A leucine on one of the target's helices lay among aromatic and aliphatic side chains of the starting nanobody (VHH), drawn from its framework as well as its loops. The target was a clathrin/coatomer adaptor adaptin-like N-terminal domain-containing protein from lamiids, possibly just one domain of it.

Target sequence: MSANEGTNDVKLATTRALYNALGFAQAKFSNDMERDYIMRVVCEATLSPDVKIRQAAFECLVMISSTYYEKLAPYI

Starting nanobody: QVQLVEYGGGSVQAGGYLRLSCVASGSGFFAFYSGWYRQAPGKERELVASIFSEDNINYADSVKGRFTISRDNAKNTVYLQMNSLKPEDTAVYYCAAIVFGRGFGAYWGQGTQVTVSS

Co-folded model of the target and the binder:
């Protein structure tokens, strides 16, 4: 299912699961490929047309910004 | 805080091309993720292309090979080169950005109409 056309209930559940996992994601944010994947998923969900998906994704984005900000420096 | 404005929309015959640009304004701007989305009448907005680094570019299957996203960070501008246009590409095209640091948040442009006639 694509990020923009799939079942919104599945996308929402995935985004909420990611939020819960982000507390344990320090190793993943040290791995370039895993970090890039997480960032793509979160950024795409943040821009979803579904308001519940956007809200869940924004909480992920805030956590990443506050907890893993220094790991984002390579993208600057 | 951050404002995005799209340029370059218009009408073109099938097989033609257009280049869209999205100019960002704002002090202390840092765009992490930029993307182009589109919405046709009666349909949901869909991702067309996104970029958050030179190595992280994504395209919708329906445009892969025909559209190219790029950005110029010095000009705070994101581009969408649209080649081999089809009537199915007719939509309002929106740019979006996710900004970190000053102005943290997600932002959308107002949209620009692209119409492809057969």
């Amino acid at each position: 299912m694509s990020a923009n056309e799939g079942t919104n209930d599945v996308k929402l559940a995935t985004t909420r699961a990611l939020y819960n996992a982000l507390g344990f994601a320090q190793a993943k944010f040290s791995n370039d490929m895993e970090r890039d994947y997480i960032m793509r998923v979160v950024c795409e969900a943040t821009l979803s047309p579904d308001v519940k998906i956007r809200q869940a994704a924004f909480e992920c984005l805030v956590m990443i910004s506050s907890t893993y900000y220094e790991k984002l420096a390579p993208y600057i | 805080q951050v404002q995005l404005v799209e340029y370059g929309g218009g009408s073109v015959q099938a097989g033609g091309y257009l280049r869209l640009s999205c100019v960002a304004s704002g002090s202390g701007f840092f765009a992490f993720y930029s993307g182009w989305y589109r919405q046709a009448p009666g349909k949901e907005r869909e991702l067309v292309a996104s970029i958050f680094s030179e190595d992280n570019i994504n395209y919708a299957d329906s445009v892969k090979g025909r559209f190219t996203i790029s950005r110029d960070n010095a000009k705070n501008t994101v581009y969408l080169q649209m080649n081999s246009l089809k009537p199915e590409d007719t939509a309002v095209y929106y740019c979006a950005a996710i900004v970190f640091g000053r102005g943290f948040g997600a932002y959308w442009g107002q949209g620009t109409q692209v119409t492809v006639s057969s």

All structures and binding effects here were computed rather than measured, and may be mistaken. Numbering runs sequentially along each chain, not by an antibody scheme.

The leucine was target L47, part of a largely helical site. Beside it, CDR1 and CDR2 met target M39, C43 and Y75 and the charged D36, R40 and E44, while CDR3 covered target F58, L61 and S65. Each variant was made from the best design so far, called the parent, and compared with it. All changes were in the binder.

## Y33L

Y33L, in CDR1, was predicted to weaken binding greatly. The tyrosine had lain against target C43, E44 and L47, and with leucine no reliable complex could be modelled. Leucine is hydrophobic but lacks the flat ring and hydroxyl that probably suited this boundary between nonpolar and acidic surface. Y33 stayed.

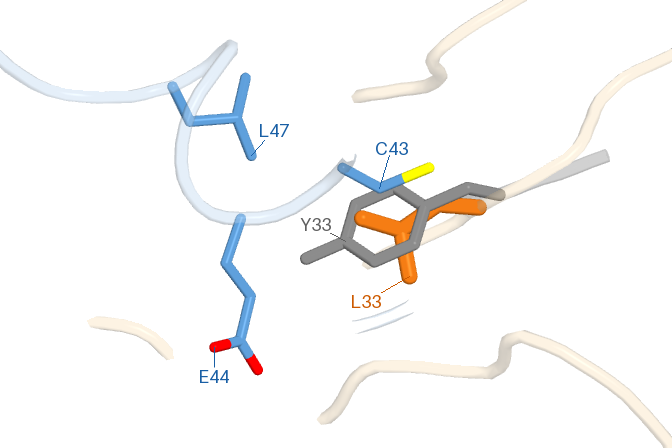
Y33L beside target C43, E44 and L47, with the old side chain gray, the new one orange and target residues blue. Throughout, dashed lines are the polar contacts of just the one model drawn; the discussion ignores those that don't recur across predictions.

## S53V

Predicted affinity was lower with S53V in CDR2. Serine had only grazed target Y75, whereas valine rested against it. However, binder N56 lost its hydrogen bond and packing with target D36, and binder F100 left target Y69. The branched side chain may have nudged the loop out of place, and the change was dropped.

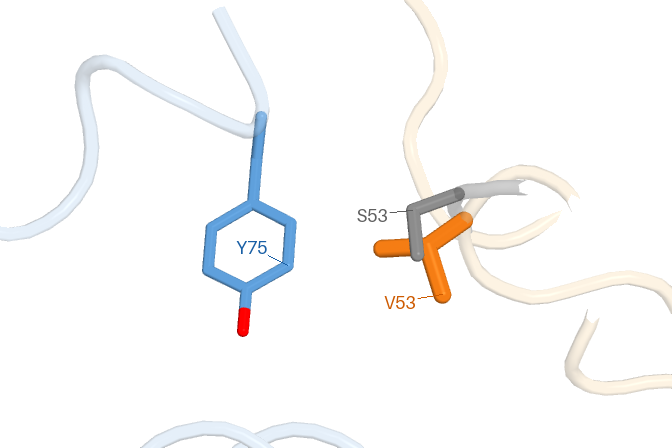
S53V next to target Y75.

## F32I

The CDR1 change F32I was computed to be favorable. Phenylalanine had pressed against target M39, C43 and Y75; isoleucine only brushed these and target L61. Binder F30 gained target Y69 and binder F52 gained target C43, while binder Y33 lost target E44 and both F52 and N56 lost contacts with target D36.

A smaller side chain may have let its neighbors settle better, though the contacts alone did not explain the gain. This variant became the parent.

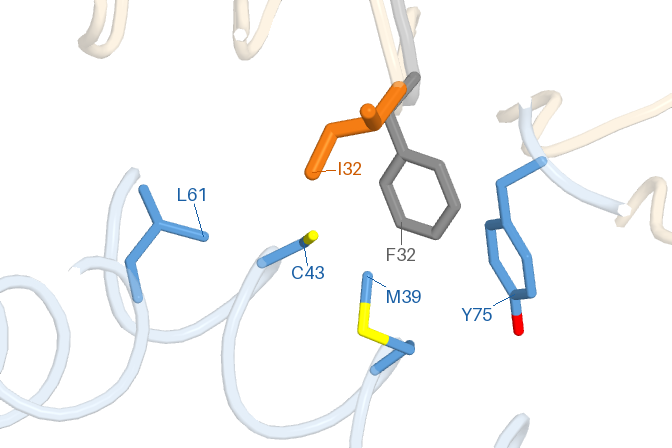
F32I among target M39, C43, L61 and Y75.

## R102G

R102G, in CDR3, left predicted affinity about the same. Neither arginine nor glycine made lasting contact with the target, so the charge appeared dispensable. The hydrogen bond from binder N56 to target D36 returned without evident benefit, and the parent was kept.

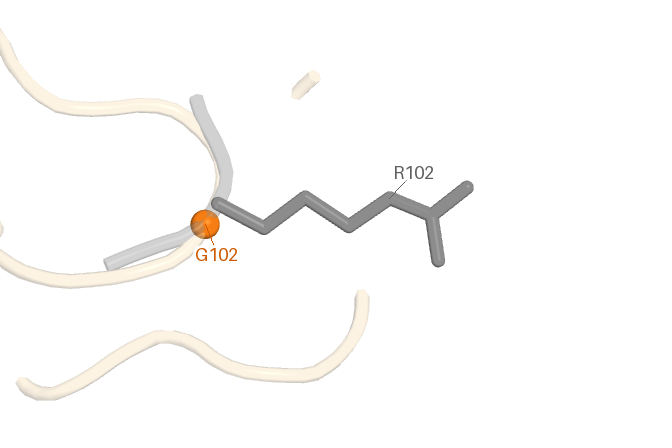
R102G, with no target residue near enough to be drawn.

## Y33F, F52E, N58Y, A96V

Together, Y33F, F52E, N58Y and A96V had a strongly negative predicted effect, and no dependable pose emerged. In the parent, Y33 and A96 met target L47, F52 covered target M39, R40, C43 and Y75, and N58 leaned on target R40. Glutamate put a charge on a mostly nonpolar patch and valine may have crowded the leucine, but no single cause could be isolated. The set was discarded.

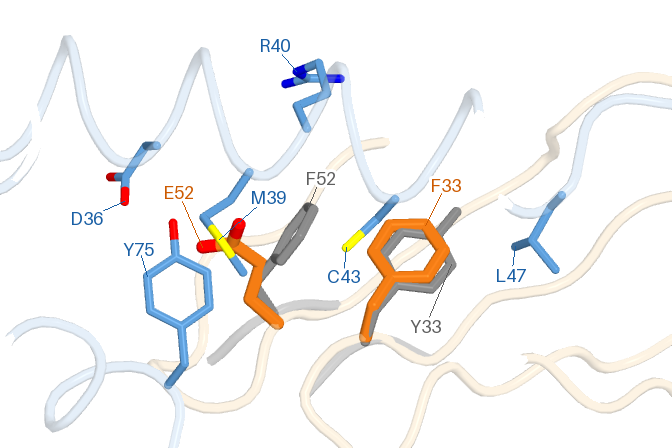
F52E and Y33F overlaid on the parent's pose, near target M39, R40, C43, L47 and Y75.

## F52L

F52L, in CDR2, was predicted to strengthen binding. Leucine kept the ring's contacts with target M39, R40 and Y75 and gave up target C43, while binder Y33 regained target E44. The patch seemed to accept a compact aliphatic group more comfortably than a rigid ring. L52 was carried forward in the new parent.

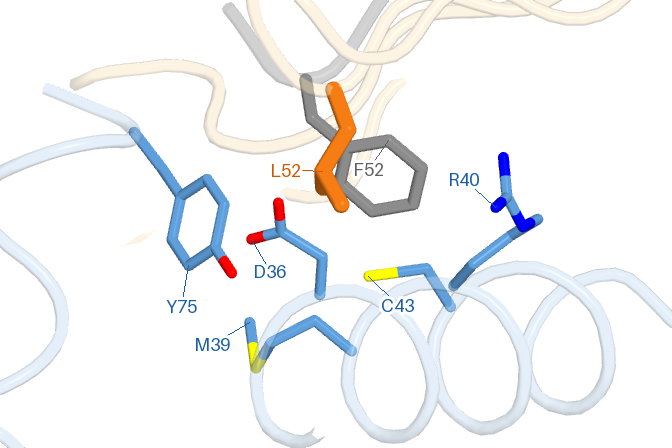
F52L facing target D36, M39, R40, C43 and Y75.

## I98V

Shortening a CDR3 side chain with I98V made little difference to predicted binding. Valine still reached target C43, L47 and L61, but not T46. Binder A106 took up the contact with target T46, and binder Y33 formed a hydrogen bond to target E44, perhaps offsetting the lost carbon. The parent retained I98.

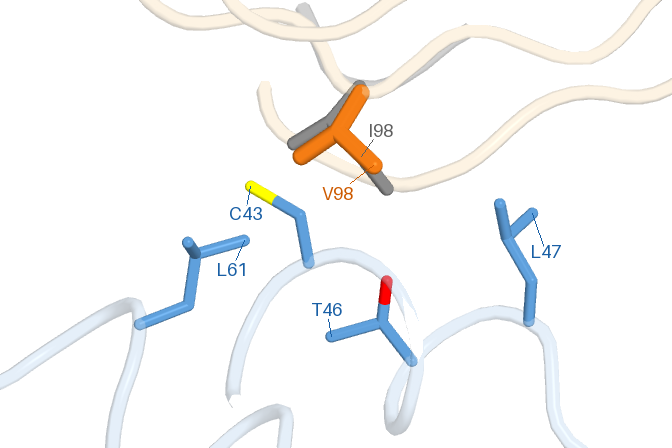
I98V among target C43, T46, L47 and L61.

## F30E, L52I, F100K, F104D

The combination of F30E, L52I, F100K and F104D was computed to be highly unfavorable, with no trustworthy binding mode. F30 had contacted target Y69 and I76, L52 the patch around target M39, and F100 and F104 the surface around target L61 and S65. Replacing the rings with charges probably removed nonpolar packing and made burial costly, although the individual effects were not separable. None was kept.

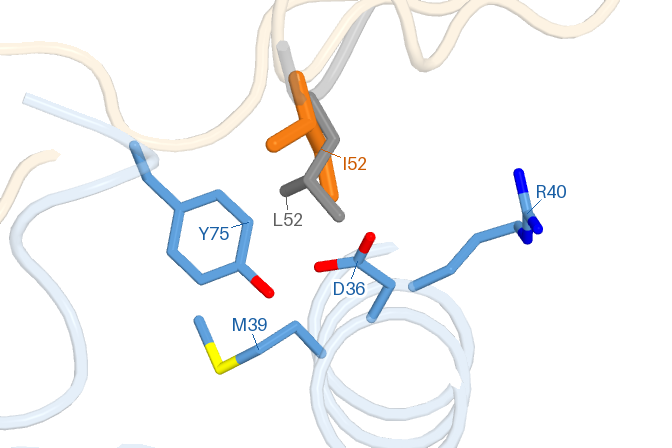
L52I overlaid on the parent's pose, near target D36, M39, R40 and Y75.

## S50D, S53F, N58K, F100W

A variant carrying S50D, S53F, N58K and F100W had lower predicted affinity. D50, replacing a serine that skimmed target E44, formed a salt bridge with target R40 but sat near the like-charged E44. K58 mirrored this, pairing with target E44 while staying against the positive R40. With opposite target charges so close, each attraction apparently brought a repulsion.

Binder F53 reached target D36, M39 and L72, and W100 added target I64, Y69 and I76 to the phenylalanine's contacts. Meanwhile binder I32 and L52 lost target Y75, and binder Y33 lost target E44. The larger side chains did not yield a net gain in this combination, so the parent stood.

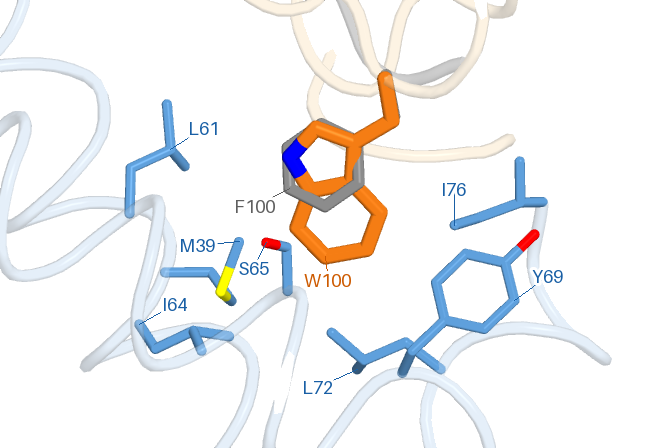
F100W against target L61, I64, S65, Y69, L72 and I76.

## I98W

Predicted affinity fell sharply with I98W. Isoleucine had fitted among target C43, T46, L47 and L61, but the tryptophan variant could not be placed with confidence. Since valine had been tolerated, the likely problem was an indole too large for the space between the helices. The change was rejected.

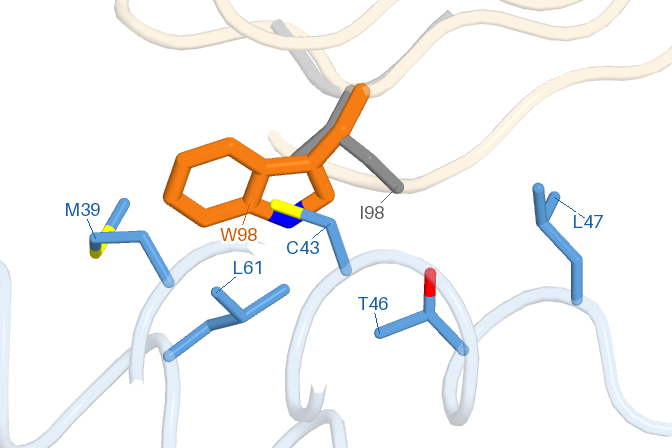
I98W amid target M39, C43, T46, L47 and L61.

## F30A

The predicted effect of F30A, in CDR1, was roughly neutral. Alanine kept the contact with target I76 and lost the one with target Y69, suggesting that the ring had contributed little. The parent was unchanged.

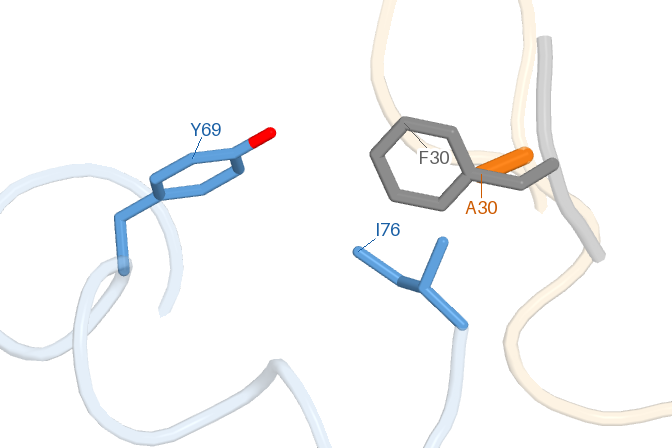
F30A near target Y69 and I76.

## N56Q

N56Q, in CDR2, neither raised nor lowered predicted affinity appreciably. Asparagine had been hydrogen-bonded to target R40; the longer glutamine instead lay against target D36, which binder L52 now also touched. This polar edge seemed to accept either arrangement, and N56 stayed.

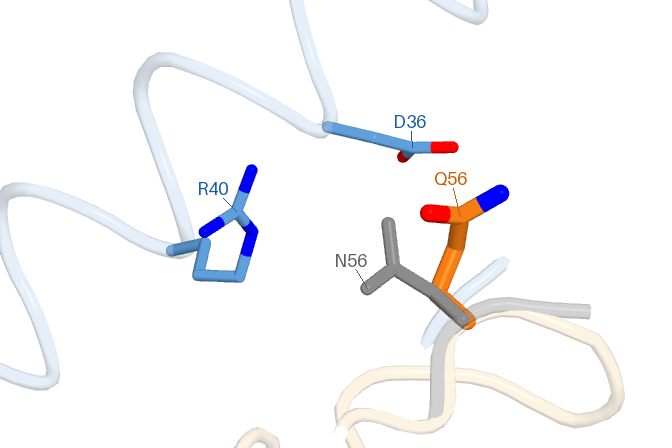
N56Q beside target D36 and R40.

## F100H

For F100H, in CDR3, the predicted effect was strongly negative. Phenylalanine had rested on target L61, S65 and L72, whereas histidine held no steady contact. The pose shifted, and binder F104 lost target V62. A smaller, more polar ring was probably a poor match for this leucine-rich surface, so F100 was retained.

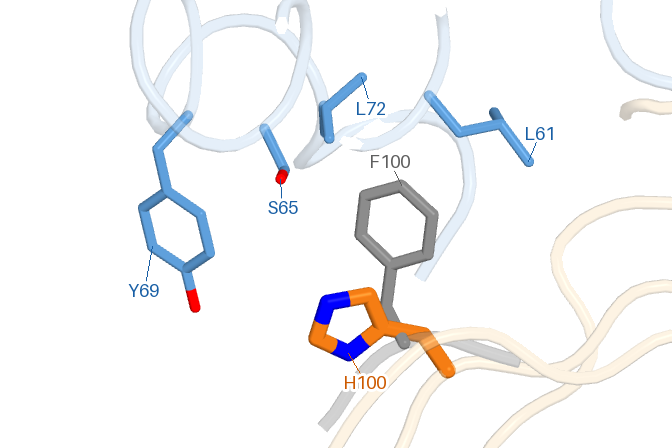
F100H near target L61, S65, Y69 and L72.

## F30S

With F30S, predicted binding was essentially unchanged. Like alanine, serine kept target I76 and let go of target Y69. The position thus appeared to need neither bulk nor a hydrophobic side chain. The parent remained in place.

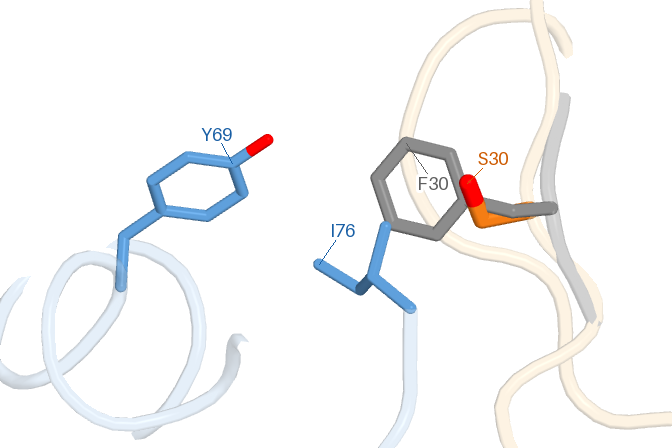
F30S near target Y69 and I76.

## N56Q, F100K, F104W, A106L

Combining N56Q, F100K, F104W and A106L was predicted to weaken binding severely, and gave no credible pose. N56Q had been tolerated alone, which pointed toward the CDR3 changes. Lysine put a charge where F100 had met target L61 and L72, tryptophan enlarged the ring lying on target F58, L61, V62 and S65, and leucine added bulk beside target T46 and L47. Any of these could have contributed, and the variant was set aside.

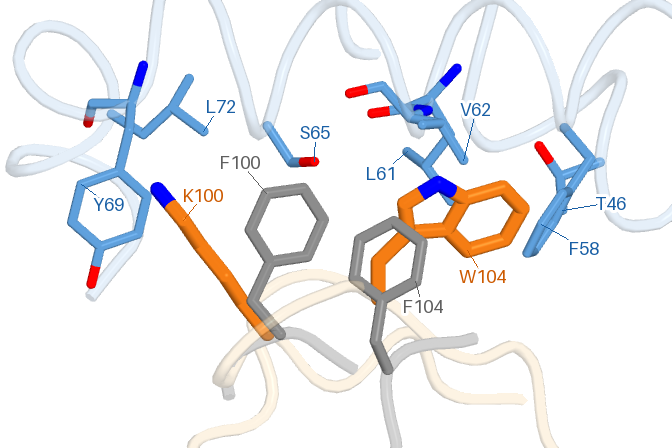
F104W and F100K overlaid on the parent's pose, near target F58, L61, V62, S65 and L72.

## I32E, L52Y, N58G, A106K

Predicted affinity was far lower for I32E, L52Y, N58G and A106K together, and the binder's placement was uncertain. Charges replaced I32, which had touched target Y75, and A106, close to target T46 and L47. Tyrosine restored bulk over target M39, while glycine removed the side chain that had met target R40. Buried charge and crowding were both plausible causes. The changes were not adopted.

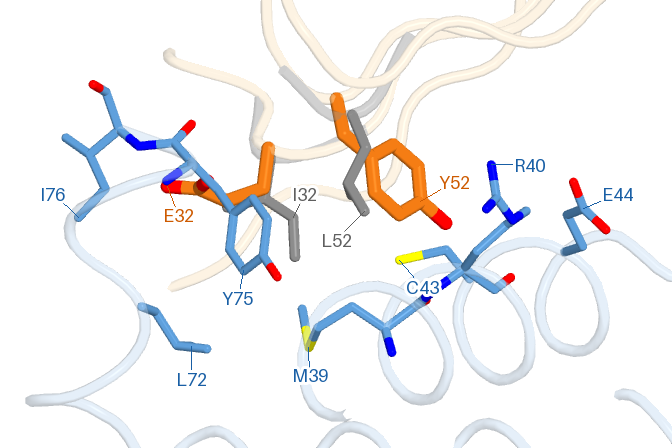
L52Y and I32E overlaid on the parent's pose, near target M39, R40, C43 and Y75.

## A96I

A96I, at the base of CDR3, was computed to be very unfavorable. Both alanine and isoleucine touched target L47, but the larger residue came with a shifted pose. There was probably room for little more than a methyl group, in keeping with the earlier combination containing A96V. A96 stayed.

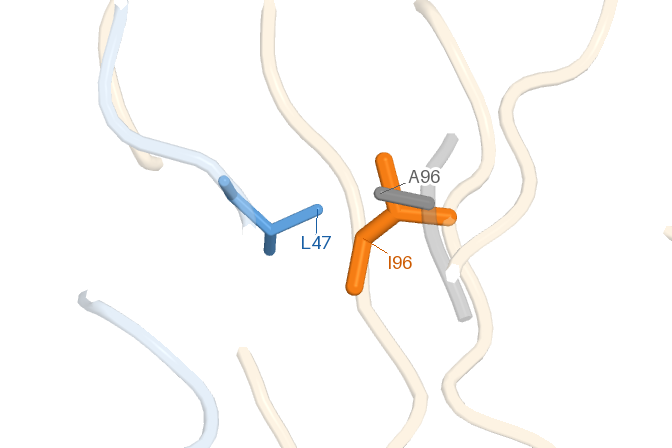
A96I against target L47.

## S53G, D55G, I98V, G105A

The predicted effect of S53G, D55G, I98V and G105A together was positive. G53 lightly touched target Y75 as well as P74, position 55 still had no stable partner, and A105 grazed target F58 as glycine had. V98 kept target C43 and L47 but lost T46 and L61. Binder Y33 gained a hydrogen bond to target E44, binder A106 reached target T46, and binder L52 reached target D36. Binder F100 left target L61, S65 and L72.

I98V alone had been neutral, with the same Y33 and A106 gains, so those contacts did not explain the improvement. The glycines may have relaxed CDR2, but no one change could be credited. The whole set entered the new parent.

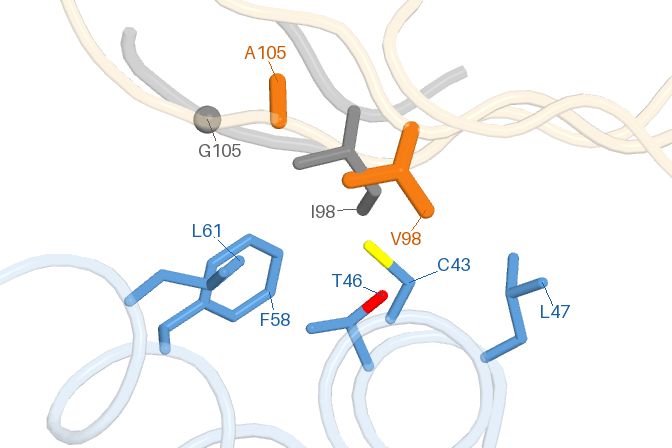
I98V and G105A near target C43, T46, L47, F58 and L61.

## L52Y, A97L, F100Y, A106L

L52Y, A97L, F100Y and A106L were jointly predicted to weaken binding by a wide margin, leaving no well-defined complex. L52 had covered target D36, M39, R40 and Y75, A97 had brushed target L47, F100 had touched target I76, and A106 had met target T46. Every replacement was larger, so crowding was a reasonable guess, though its location was unclear. The parent was kept.

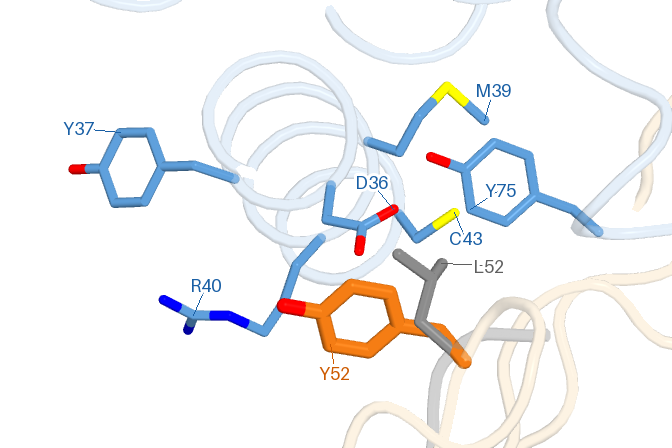
L52Y overlaid on the parent's pose, near target D36, M39, R40, C43 and Y75.

## Final design and site preferences

The best design carried F32I, F52L, S53G, D55G, I98V and G105A. Its predicted affinity was much higher than that of the start, and its interface was modelled with confidence.

Final nanobody: QVQLVEYGGGSVQAGGYLRLSCVASGSGFFAIYSGWYRQAPGKERELVASILGEGNINYADSVKGRFTISRDNAKNTVYLQMNSLKPEDTAVYYCAAVVFGRGFAAYWGQGTQVTVSS

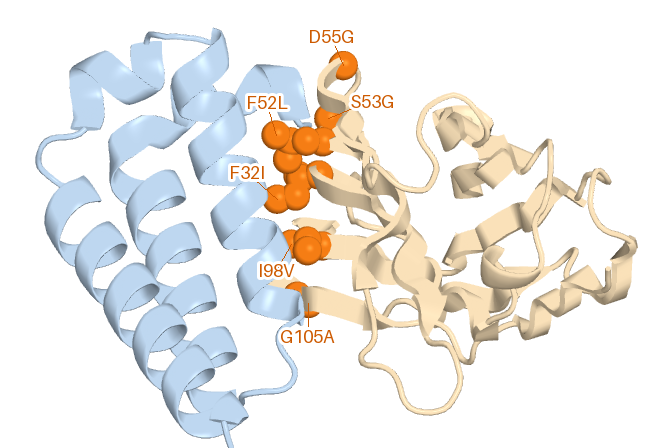
The final complex, with the target pale blue, the binder pale orange and side chains that differ from the start as orange spheres.

The predictions favored a close, nonpolar fit around target C43 and L47. Binder Y33, Y37, A96, V98 and W108 surrounded the leucine, with tyrosine preferred over leucine at 33, alanine over isoleucine at 96, and valine or isoleucine over tryptophan at 98. Around target M39 and Y75, the medium-sized aliphatic I32 and L52 were favored over phenylalanine, and small residues fared best at binder position 53.

Binder F104 covered target F58, L61 and S65, though it was never changed alone. Phenylalanine was much preferred to histidine at binder position 100, even though its final contact was with target I76 instead. Binder positions 30, 56 and 102 tolerated the single changes tried.

The computed results argued against extra bulk near target L47 and, less directly because such changes came in groups, against charges on the nonpolar patches or between target R40 and E44. Overall, they favored modest hydrophobic side chains at the center, aromatic rings at binder positions 33, 100 and 104, and neutral polar groups along the charged edge.